A single isoleucine stands out at this site, sitting on a helix where the starting nanobody's CDR1, CDR3 and framework converge. The target is a DNA primase/nucleoside triphosphatase C-terminal domain-containing protein from Micrococcaceae, possibly just one domain of it. All structures and binding effects here are computed, so however believable, they remain unmeasured predictions.

Target sequence: MGVSKIDRFLSEATAPDQDGDASLRKDQLYGLYTSWCMLNQCIPAAAGEFWSEMKTRRIRSTDSRLRMTGAAAADYILATRPALV

Starting nanobody: QVQLQESGGGLVQTGGSLRLSCKASGRNFKLMVVAWSRQAPGKQREFVASIDGLDSKTYYSGSVKGRFTVSRDNAKETVYLQMNDLKPEDSAVYYCAAGASGYRGSGSDGGFYWGRGTQVTVSS

Here is the predicted structure of the unmutated complex.
Amino acid sequence: MGVSKIDRFLSEATAPDQDGDASLRKDQLYGLYTSWCMLNQCIPAAAGEFWSEMKTRRIRSTDSRLRMTGAAAADYILATRPALV
Amino acid sequence: QVQLQESGGGLVQTGGSLRLSCKASGRNFKLMVVAWSRQAPGKQREFVASIDGLDSKTYYSGSVKGRFTVSRDNAKETVYLQMNDLKPEDSAVYYCAAGASGYRGSGSDGGFYWGRGTQVTVSS
């Protein structure tokens, strides 16, 4: 019995944001999750299913209290880069 | 506005060392995750190393672990990548990127910033 992909994502790409100054917004947390999925060669769950899983873990979309970390954070930042002219 | 400026790239022989700098002038530097990535011609961009904004925890790809060290100096608003024991496969353009989730800076990019890159070439 293994750790779920959602739990791996949370442990590998997020950390608690105690002060609330760097908490991921709803769109950012899902974006980070898709980056983590790409790095781990898995297909991301749709946003609705993803947020269902967050709700069961008491992670609120309006205040996640999670900051981003690790290789997924780097990929997420780079993936949001505007196209250069 | 936050601006990123990489420096320290160049030509070095196998086994040599370089230190890259990423200066991130602007507000909220201490909250920013700063990440180094690299891209060689004909290859996909790959993660190299990152350092968290608050607790300064560091992360490394397996290919550089033990040879590269990322660090930050909040007073200078600068992140460094110390690259030791360089190999020809380390040759690439190195990019820094920085962002603080949740922060809404004055820009339209949502608080994420990207450098233009610095070339590192390791000769055999």
């Amino acid at each position: 019995m293994g750790v779920s992909k959602i739990d791996r994502f949370l442990s590998e790409a997020t950390a608690p944001d105690q002060d609330g100054d760097a908490s991921l917004r709803k769109d950012q947390l899902y974006g980070l999750y898709t980056s983590w999925c790409m790095l781990n060669q898995c297909i991301p769950a749709a946003a609705g299913e993803f947020w269902s899983e967050m709700k069961t873990r008491r992670i609120r979309s309006t205040d996640s209290r999670l900051r981003m970390t690790g290789a997924a954070a780097a990929d997420y930042i780079l993936a949001t880069r505007p196209a250069l002219v | 506005q936050v601006q990123l400026q990489e420096s320290g790239g160049g030509l070095v022989q196998t086994g040599g060392s370089l230190r890259l700098s990423c200066k991130a002038s602007g507000r909220n530097f201490k909250l920013m995750v700063v990440a180094w990535s690299r891209q060689a011609p004909g290859k996909q961009r790959e993660f190299v190393a990152s350092i968290d904004g608050l607790d300064s925890k560091t992360y490394y790809s397996g290919s550089v672990k033990g040879r590269f060290t990322v660090s930050r100096d909040n007073a200078k608003e600068t992140v460094y990548l110390q690259m030791n024991d360089l190999k020809p496969e380390d040759s690439a353009v190195y990019y820094c990127a920085a962002g603080a989730s949740g922060y809404r800076g004055s820009g339209s990019d949502g608080g994420f910033y990207w450098g233009r890159g610095t070339q590192v070439t390791v000769s055999s």

Numbering runs sequentially along each chain, without an antibody scheme. That isoleucine is target Ile77, part of a largely hydrophobic helical face with Ala74, Tyr76 and Leu78. Nearby lie a short strand (Arg67, Met68), a turn (Thr69, Gly70) and a polar loop (Asp19 to Arg25). Replacements are always in the binder, and each step is compared with the parent sequence, meaning the best design so far.

## Step 1: positions 52 and 102

With Asp52 to Trp and Gly102 to Gln, predicted affinity falls sharply. In the parent sequence, CDR2's Asp52 hydrogen-bonds to target Thr69, while the backbone of CDR3's Gly102 bonds to target Ser23 and Gln28. The variant has no reliable modelled pose. Added bulk may crowd either spot, but the two effects cannot be separated.

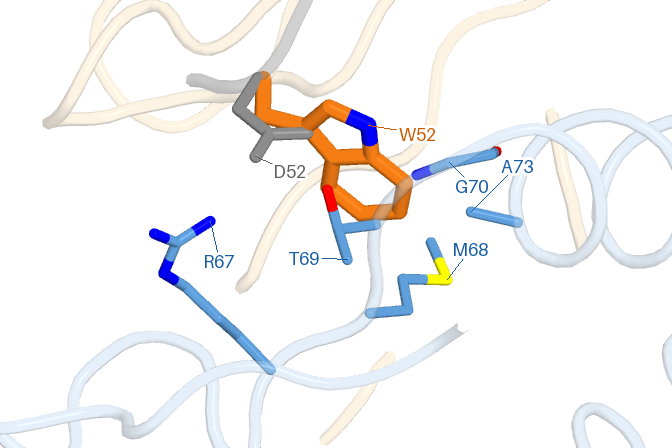
Asp52 to Trp, overlaid on the earlier pose near target Arg67 and Thr69, with the old side chain gray, the new one orange and target residues blue. Each close-up shows one of several predicted models, with close polar atoms joined by dashes; the description keeps to bonds found in a majority of the models.

## Step 2: positions 35 and 112

Given Ala35 to Tyr and Phe112 to Asp, predicted binding drops steeply. Ala35 in CDR1 rests against target Ala74, and Phe112 in CDR3 covers target Met68, Tyr76, Ile77 and Thr80. No dependable complex emerges. Plausibly tyrosine needs too much room, or aspartate puts a charge on a greasy patch.

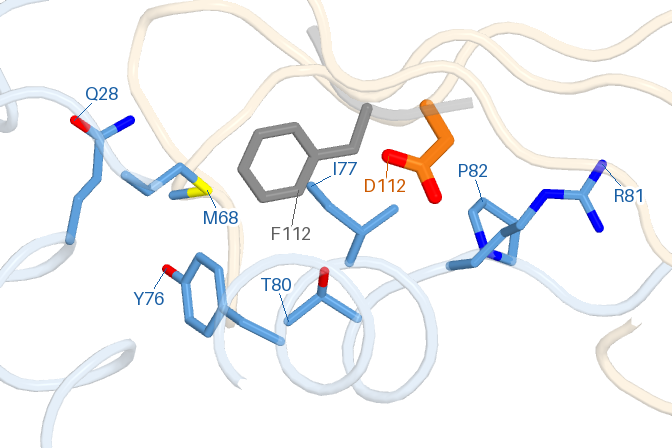
Phe112 to Asp beside target Met68, Tyr76, Ile77 and Thr80.

## Step 3: positions 59 and 101

Carrying Tyr59 to Leu and Ser101 to Asn, the binder is predicted to underperform the parent sequence. Tyr59 in CDR2 hydrogen-bonds to target Thr69; Ser101 in CDR3 bonds to the backbone of target Ala22 and touches Leu24 and Met68. Leucine cannot keep tyrosine's bond, but with the new pose uncertain, the cause stays open.

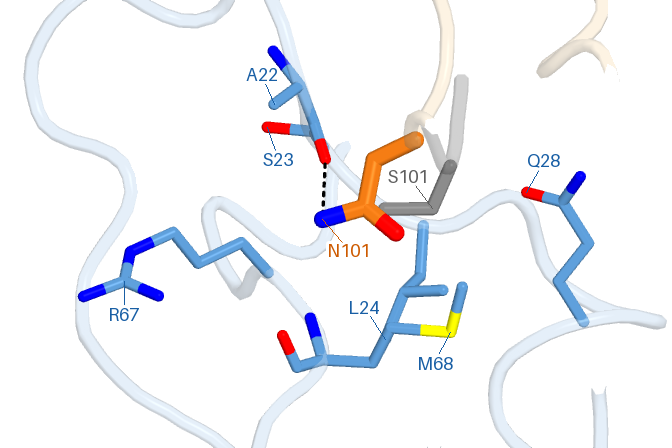
Ser101 to Asn near target Ala22, Leu24 and Met68.

## Step 4: positions 102 and 112

With Gly102 to Arg and Phe112 to Tyr, expected affinity falls a long way, and the binder finds no convincing placement. Arginine adds bulk and charge where the backbone meets the target's loop. Tyrosine adds only a hydroxyl, though even that could be costly against the target's hydrophobic Met68 and Ile77.

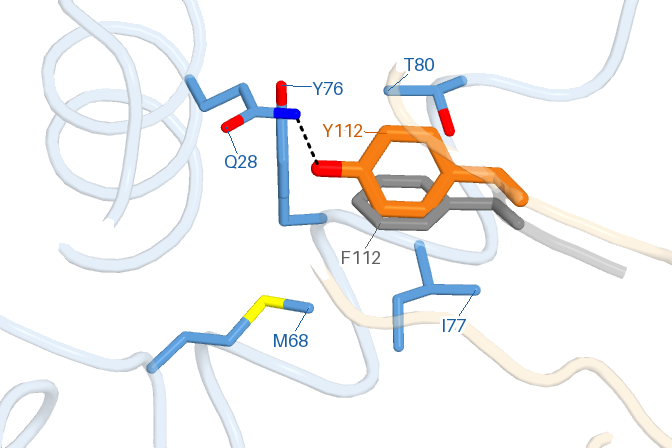
Phe112 to Tyr among target Met68, Tyr76 and Ile77.

## Step 5: positions 101 and 102

Predicted binding drops with Ser101 to Asn and Gly102 to Pro. Asn101 bonds to the backbone of target Asp21 instead of Ala22. Pro102 leans on target Arg25 and Gln28, but glycine's backbone bonds are gone, and proline has no amide hydrogen to donate. That loss may outweigh the new packing.

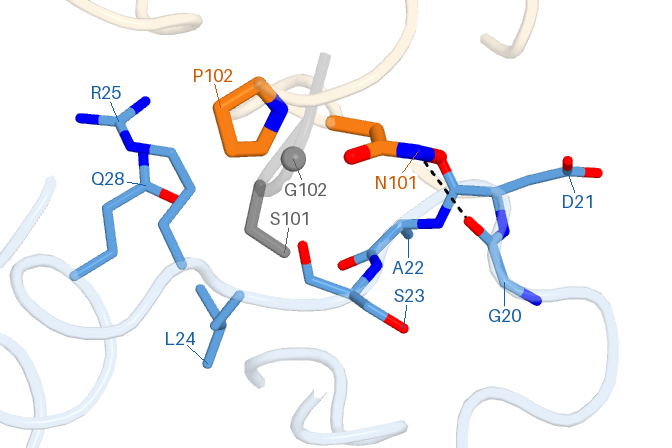
Ser101 to Asn and Gly102 to Pro along target Asp21, Ala22, Arg25 and Gln28.

## Step 6: positions 102 and 112

Gly102 to Ala with Phe112 to Ser gives a binder expected to trail the parent sequence. Ala102 merely grazes the target's loop, without glycine's bonds. Ser112 hydrogen-bonds to target Thr80 and the Ile77 backbone but leaves Met68 and Tyr76. Polar bonds seem a poor trade for the ring's coverage, though Ala102 may contribute too.

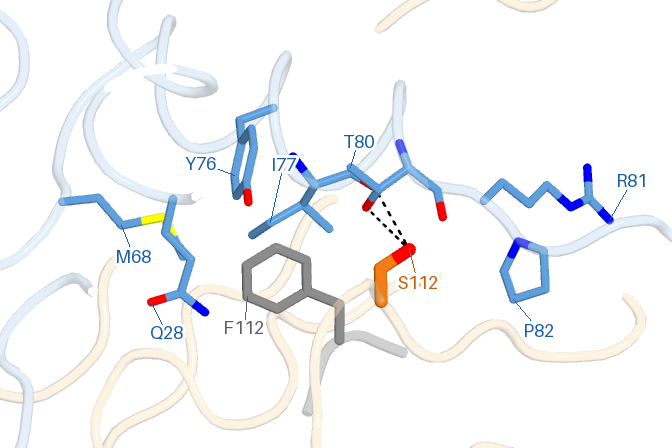
Phe112 to Ser next to target Ile77 and Thr80.

## Step 7: positions 102 and 112

With Gly102 to Asp and Phe112 to Leu, computed affinity plunges, and no trustworthy pose remains. Leucine is hydrophobic but lacks the ring's broad face, while aspartate brings charge to a close backbone contact. Either could be responsible.

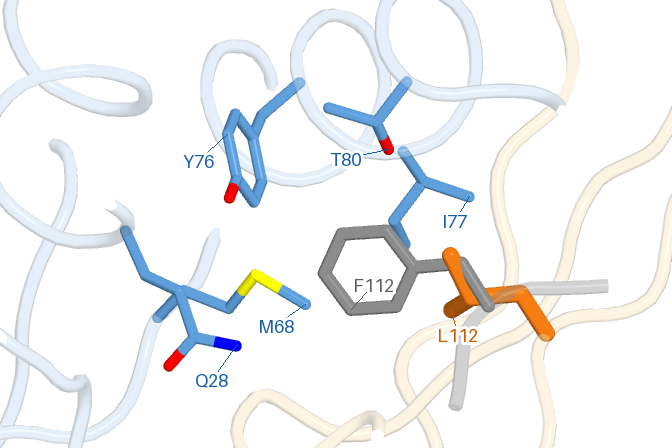
Phe112 to Leu facing target Met68, Tyr76 and Ile77.

## Step 8: positions 108 and 110

Given Ser108 to Pro and Gly110 to Ile, predicted binding rises. In CDR3, position 108 has no lasting target contact before or after, and position 110 goes from brushing target Gln28 to brushing Asp21. An unfavorable approach between binder Arg104 and target Arg25 disappears, as it also does in steps 5 and 6. The contacts explain little; perhaps the loop stiffens usefully. Both replacements enter the parent sequence.

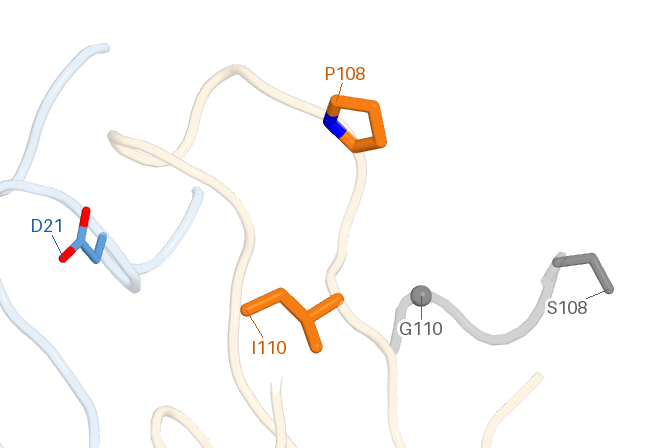
Ser108 to Pro and Gly110 to Ile near target Asp21, with the old binder overlaid on the new pose.

## Step 9: positions 99 and 101

The binder with Gly99 to Glu and Ser101 to Thr is predicted to fall far behind the parent sequence. There, CDR3's Gly99 skims target Met68 and Ile77, and Ser101 now hydrogen-bonds to target Gln28. The variant cannot be placed reliably, so crowding in this loop arrangement is only a guess.

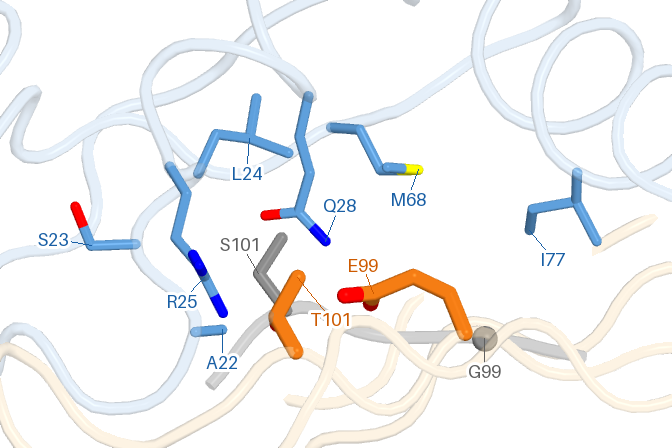
Gly99 to Glu and Ser101 to Thr near target Gln28, Met68 and Ile77.

## Step 10: positions 59 and 101

With Tyr59 to Ile and Ser101 to Thr, predicted affinity falls heavily, again without a credible pose. The parent's hydrogen bonds to target Thr69 and Gln28 are both at stake. Threonine recurs from step 9, suggesting that its extra methyl fits this parent poorly, but it is never tested alone.

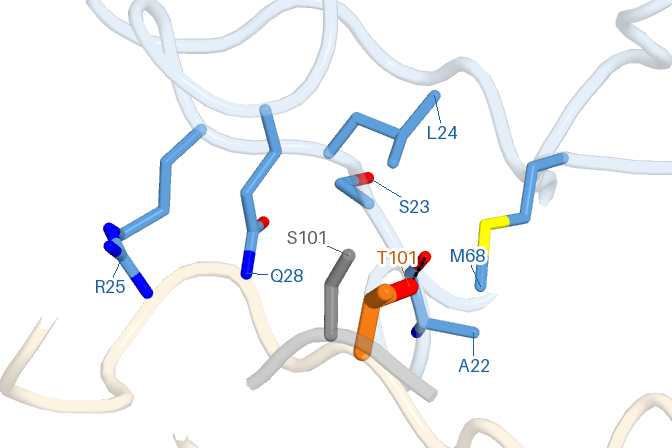
Ser101 to Thr beside target Ala22, Leu24 and Gln28.

## Step 11: positions 59 and 99

Modelled binding stays about level given Tyr59 to Ile and Gly99 to Glu. The pose shifts: Ile59 gives up the bond to target Thr69 and sits against Gly70 and Ala71, Glu99 meets target Met68, and binder Lys30 forms a salt bridge with target Asp19. Gains and losses apparently cancel, and the parent sequence stays. Both replacements are tolerable with Ser101 intact, which adds to the suspicion of threonine in this background.

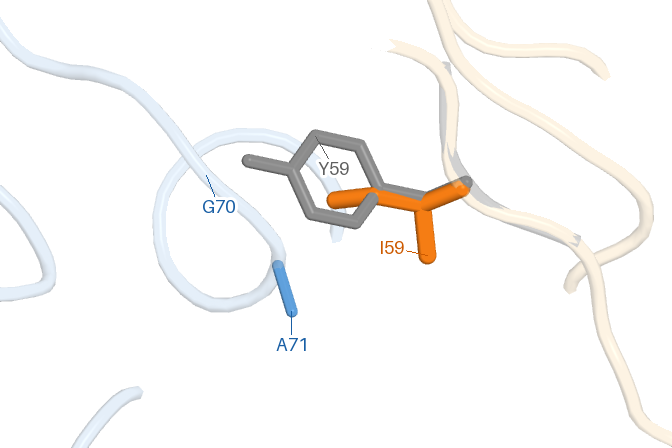
Tyr59 to Ile at target Gly70 and Ala71, with the old binder overlaid on the new pose.

## Step 12: positions 101 and 103

With Ser101 to Leu and Tyr103 to Gln, the binder is expected to do worse than the parent sequence. Leu101 trades the bond to target Gln28 for packing against Leu24 and Met68. Gln103 loses tyrosine's faint contact with target Gly20 and Asp21. Extra hydrophobic contact seemingly fails to repay these losses.

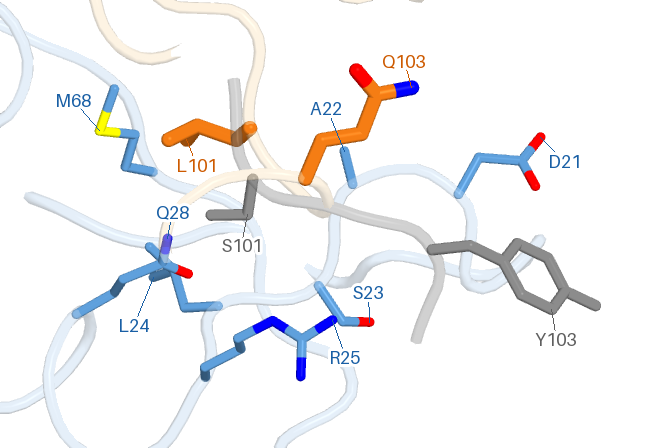
Ser101 to Leu and Tyr103 to Gln near target Asp21, Leu24, Gln28 and Met68.

## Step 13: positions 52 and 99

With Asp52 to Glu and Gly99 to Glu, predicted affinity falls greatly and the pose becomes unreliable. Asp52 in this parent both bonds to target Thr69 and forms a salt bridge with Arg67. Since Glu99 is tolerated in step 11, the likelier problem is Glu52, which keeps the charge but may overshoot those partners.

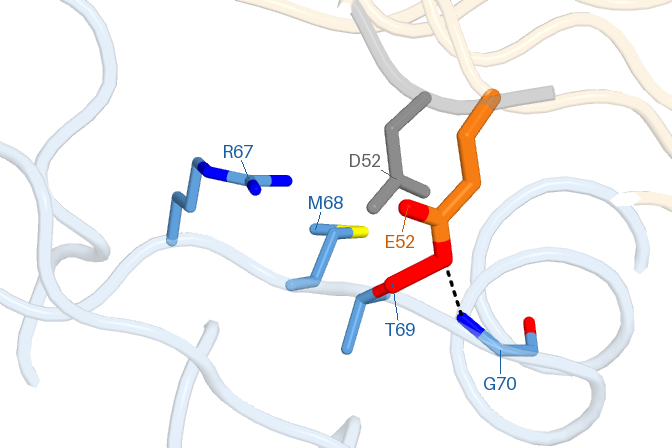
Asp52 to Glu beside target Arg67 and Thr69.

## Step 14: positions 101 and 105

Computed binding drops sharply given Ser101 to Asp and Gly105 to Ala, leaving no well-defined complex. Asp101 replaces the hydroxyl that bonds to target Gln28 with a charge near an already acidic loop. Gly105 has no stable target contact, so any effect there is probably on CDR3's shape.

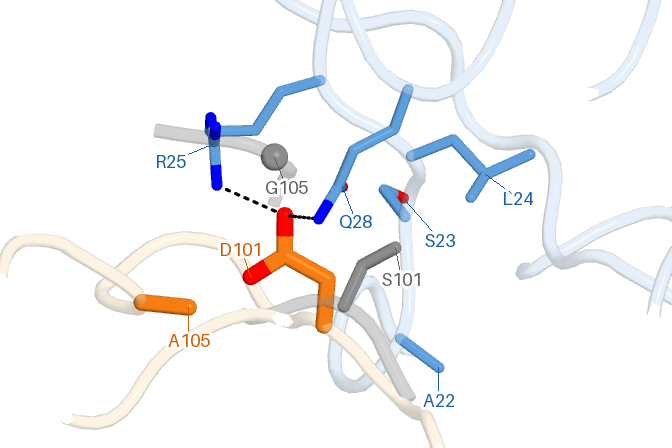
Ser101 to Asp and Gly105 to Ala, shown with target Ala22, Arg25 and Gln28.

## Step 15: positions 32 and 59

With Met32 to Leu and Tyr59 to Ile, the binder is predicted to outperform the parent sequence by a wide margin. In CDR1, Leu32 reaches target Ala22, whereas methionine had no consistent partner. The pose shifts, Ile59 again settles on target Gly70 and Ala71, and binder Lys30 now bridges to both Asp19 and Asp21 of the target. Comparison with step 11 suggests that Leu32 helps, but that variant also carries Glu99, so credit stays with the pair. Both are carried forward.

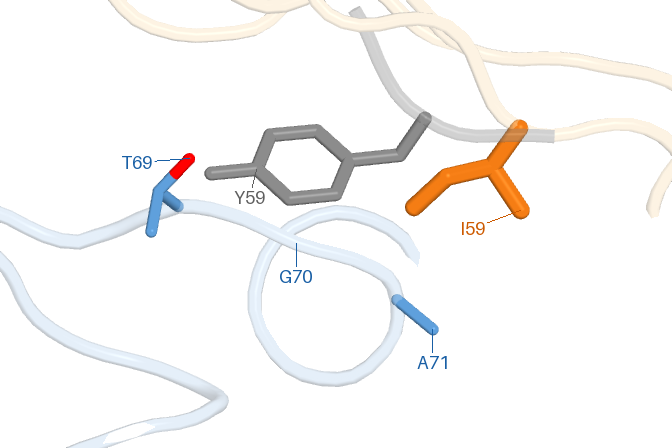
Tyr59 to Ile against target Thr69, Gly70 and Ala71.

## Step 16: positions 98 and 112

With Ala98 to Leu and Phe112 to Leu, expected affinity falls steeply. In CDR3, Leu98 only grazes target Ile77, as alanine did. Leu112 keeps target Tyr76 and Thr80 but loses Met68 and Ile77, and binder Asp55 loses its salt bridge to target Arg67. Leucine appears unable to span the patch that phenylalanine covers.

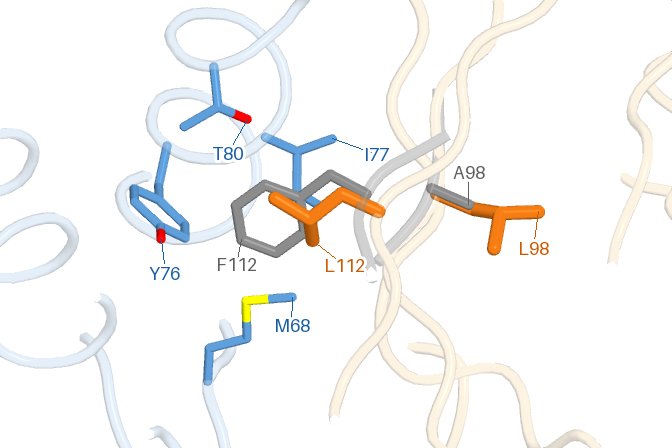
Ala98 to Leu and Phe112 to Leu near target Met68, Tyr76, Ile77 and Thr80.

## Step 17: positions 99, 101 and 102

Given Gly99 to Glu, Ser101 to Thr and Gly102 to Val, predicted binding rises. Glu99 lies against target Met68 and Ile77, presumably using its methylenes. Thr101 bonds to the backbone of target Asp21, where serine was only touching Ala22, and binder Tyr103 also gains a bond to Asp21. Position 102 has no regular target contact before or after, so valine has no interface bonds to break.

The first two replacements fare badly together in step 9, so the shifted pose, Val102 or both probably make the difference. All three join the parent sequence.

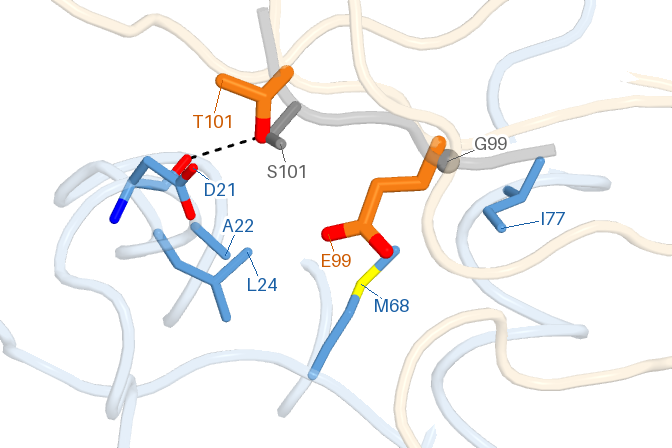
Gly99 to Glu and Ser101 to Thr with target Asp21, Met68 and Ile77.

## Step 18: positions 99 and 110

Carrying Glu99 to Gly and Ile110 to Asn, the binder is predicted to underperform the parent sequence. Gly99 hardly reaches target Met68 and Ile77. Asn110 keeps the backbone bonds to target Arg25 and Gln28 and adds bonds to Ala22, Ser23 and Gln28, but loses isoleucine's packing. The new bonds apparently cannot offset the packing lost across both positions.

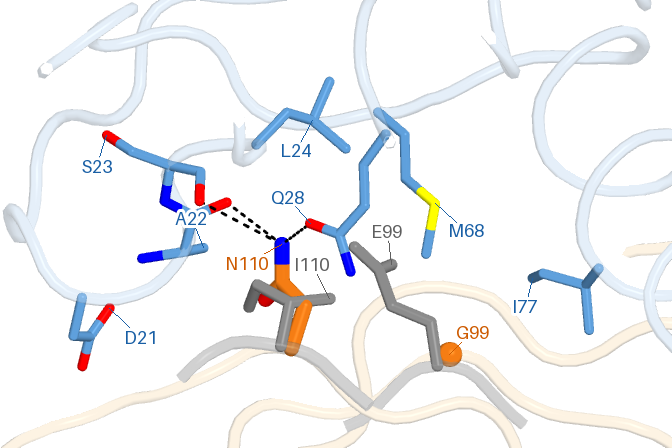
Glu99 to Gly and Ile110 to Asn among target Ala22, Ser23, Gln28, Met68 and Ile77.

## What the target wants

The best design comes from step 17, with a confidently modelled interface and far stronger predicted binding than the start. It carries Leu32, Ile59, Glu99, Thr101, Val102, Pro108 and Ile110.

Final sequence: QVQLQESGGGLVQTGGSLRLSCKASGRNFKLLVVAWSRQAPGKQREFVASIDGLDSKTIYSGSVKGRFTVSRDNAKETVYLQMNDLKPEDSAVYYCAAEATVYRGSGPDIGFYWGRGTQVTVSS

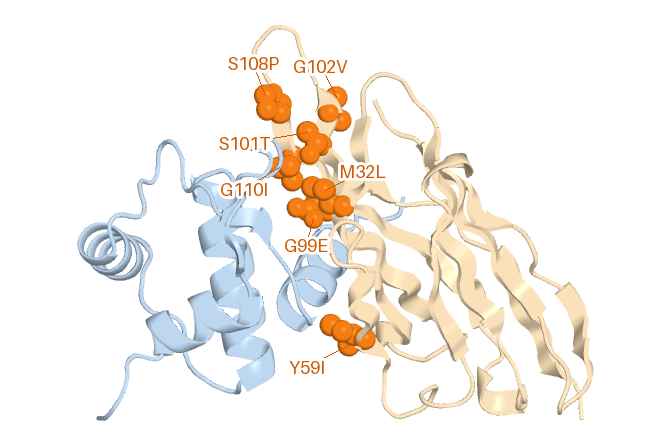
The whole final complex, with the target pale blue, the binder pale orange and side chains that differ from the start as orange spheres.

The predictions favor hydrophobic cover for the target's helical face. Binder Phe112 spans target Met68, Tyr76, Ile77 and Thr80, supported by Val33, a small Ala35, and framework Phe47 and Trp114. Every variant replacing Phe112 does worse, though always alongside another replacement.

At the edges, they favor well-placed charges: a short acid at binder position 52 for target Arg67 and Thr69, Lys30 for target Asp19 and Asp21, and Asp109 for target Arg25. Aliphatic side chains suit binder positions 32, 59 and 110. In the final pose, position 99 benefits from enough length to reach target Met68 and Ile77, and a small polar side chain suits position 101 beside target Asp21.

The predictions argue against enlarging Asp52 or Ala35, giving up Phe112, or trading packing for hydrogen bonds alone. Gly102 looks best left alone while its backbone grips the target, and replacements at 99 to 102 need judging afresh whenever the pose moves.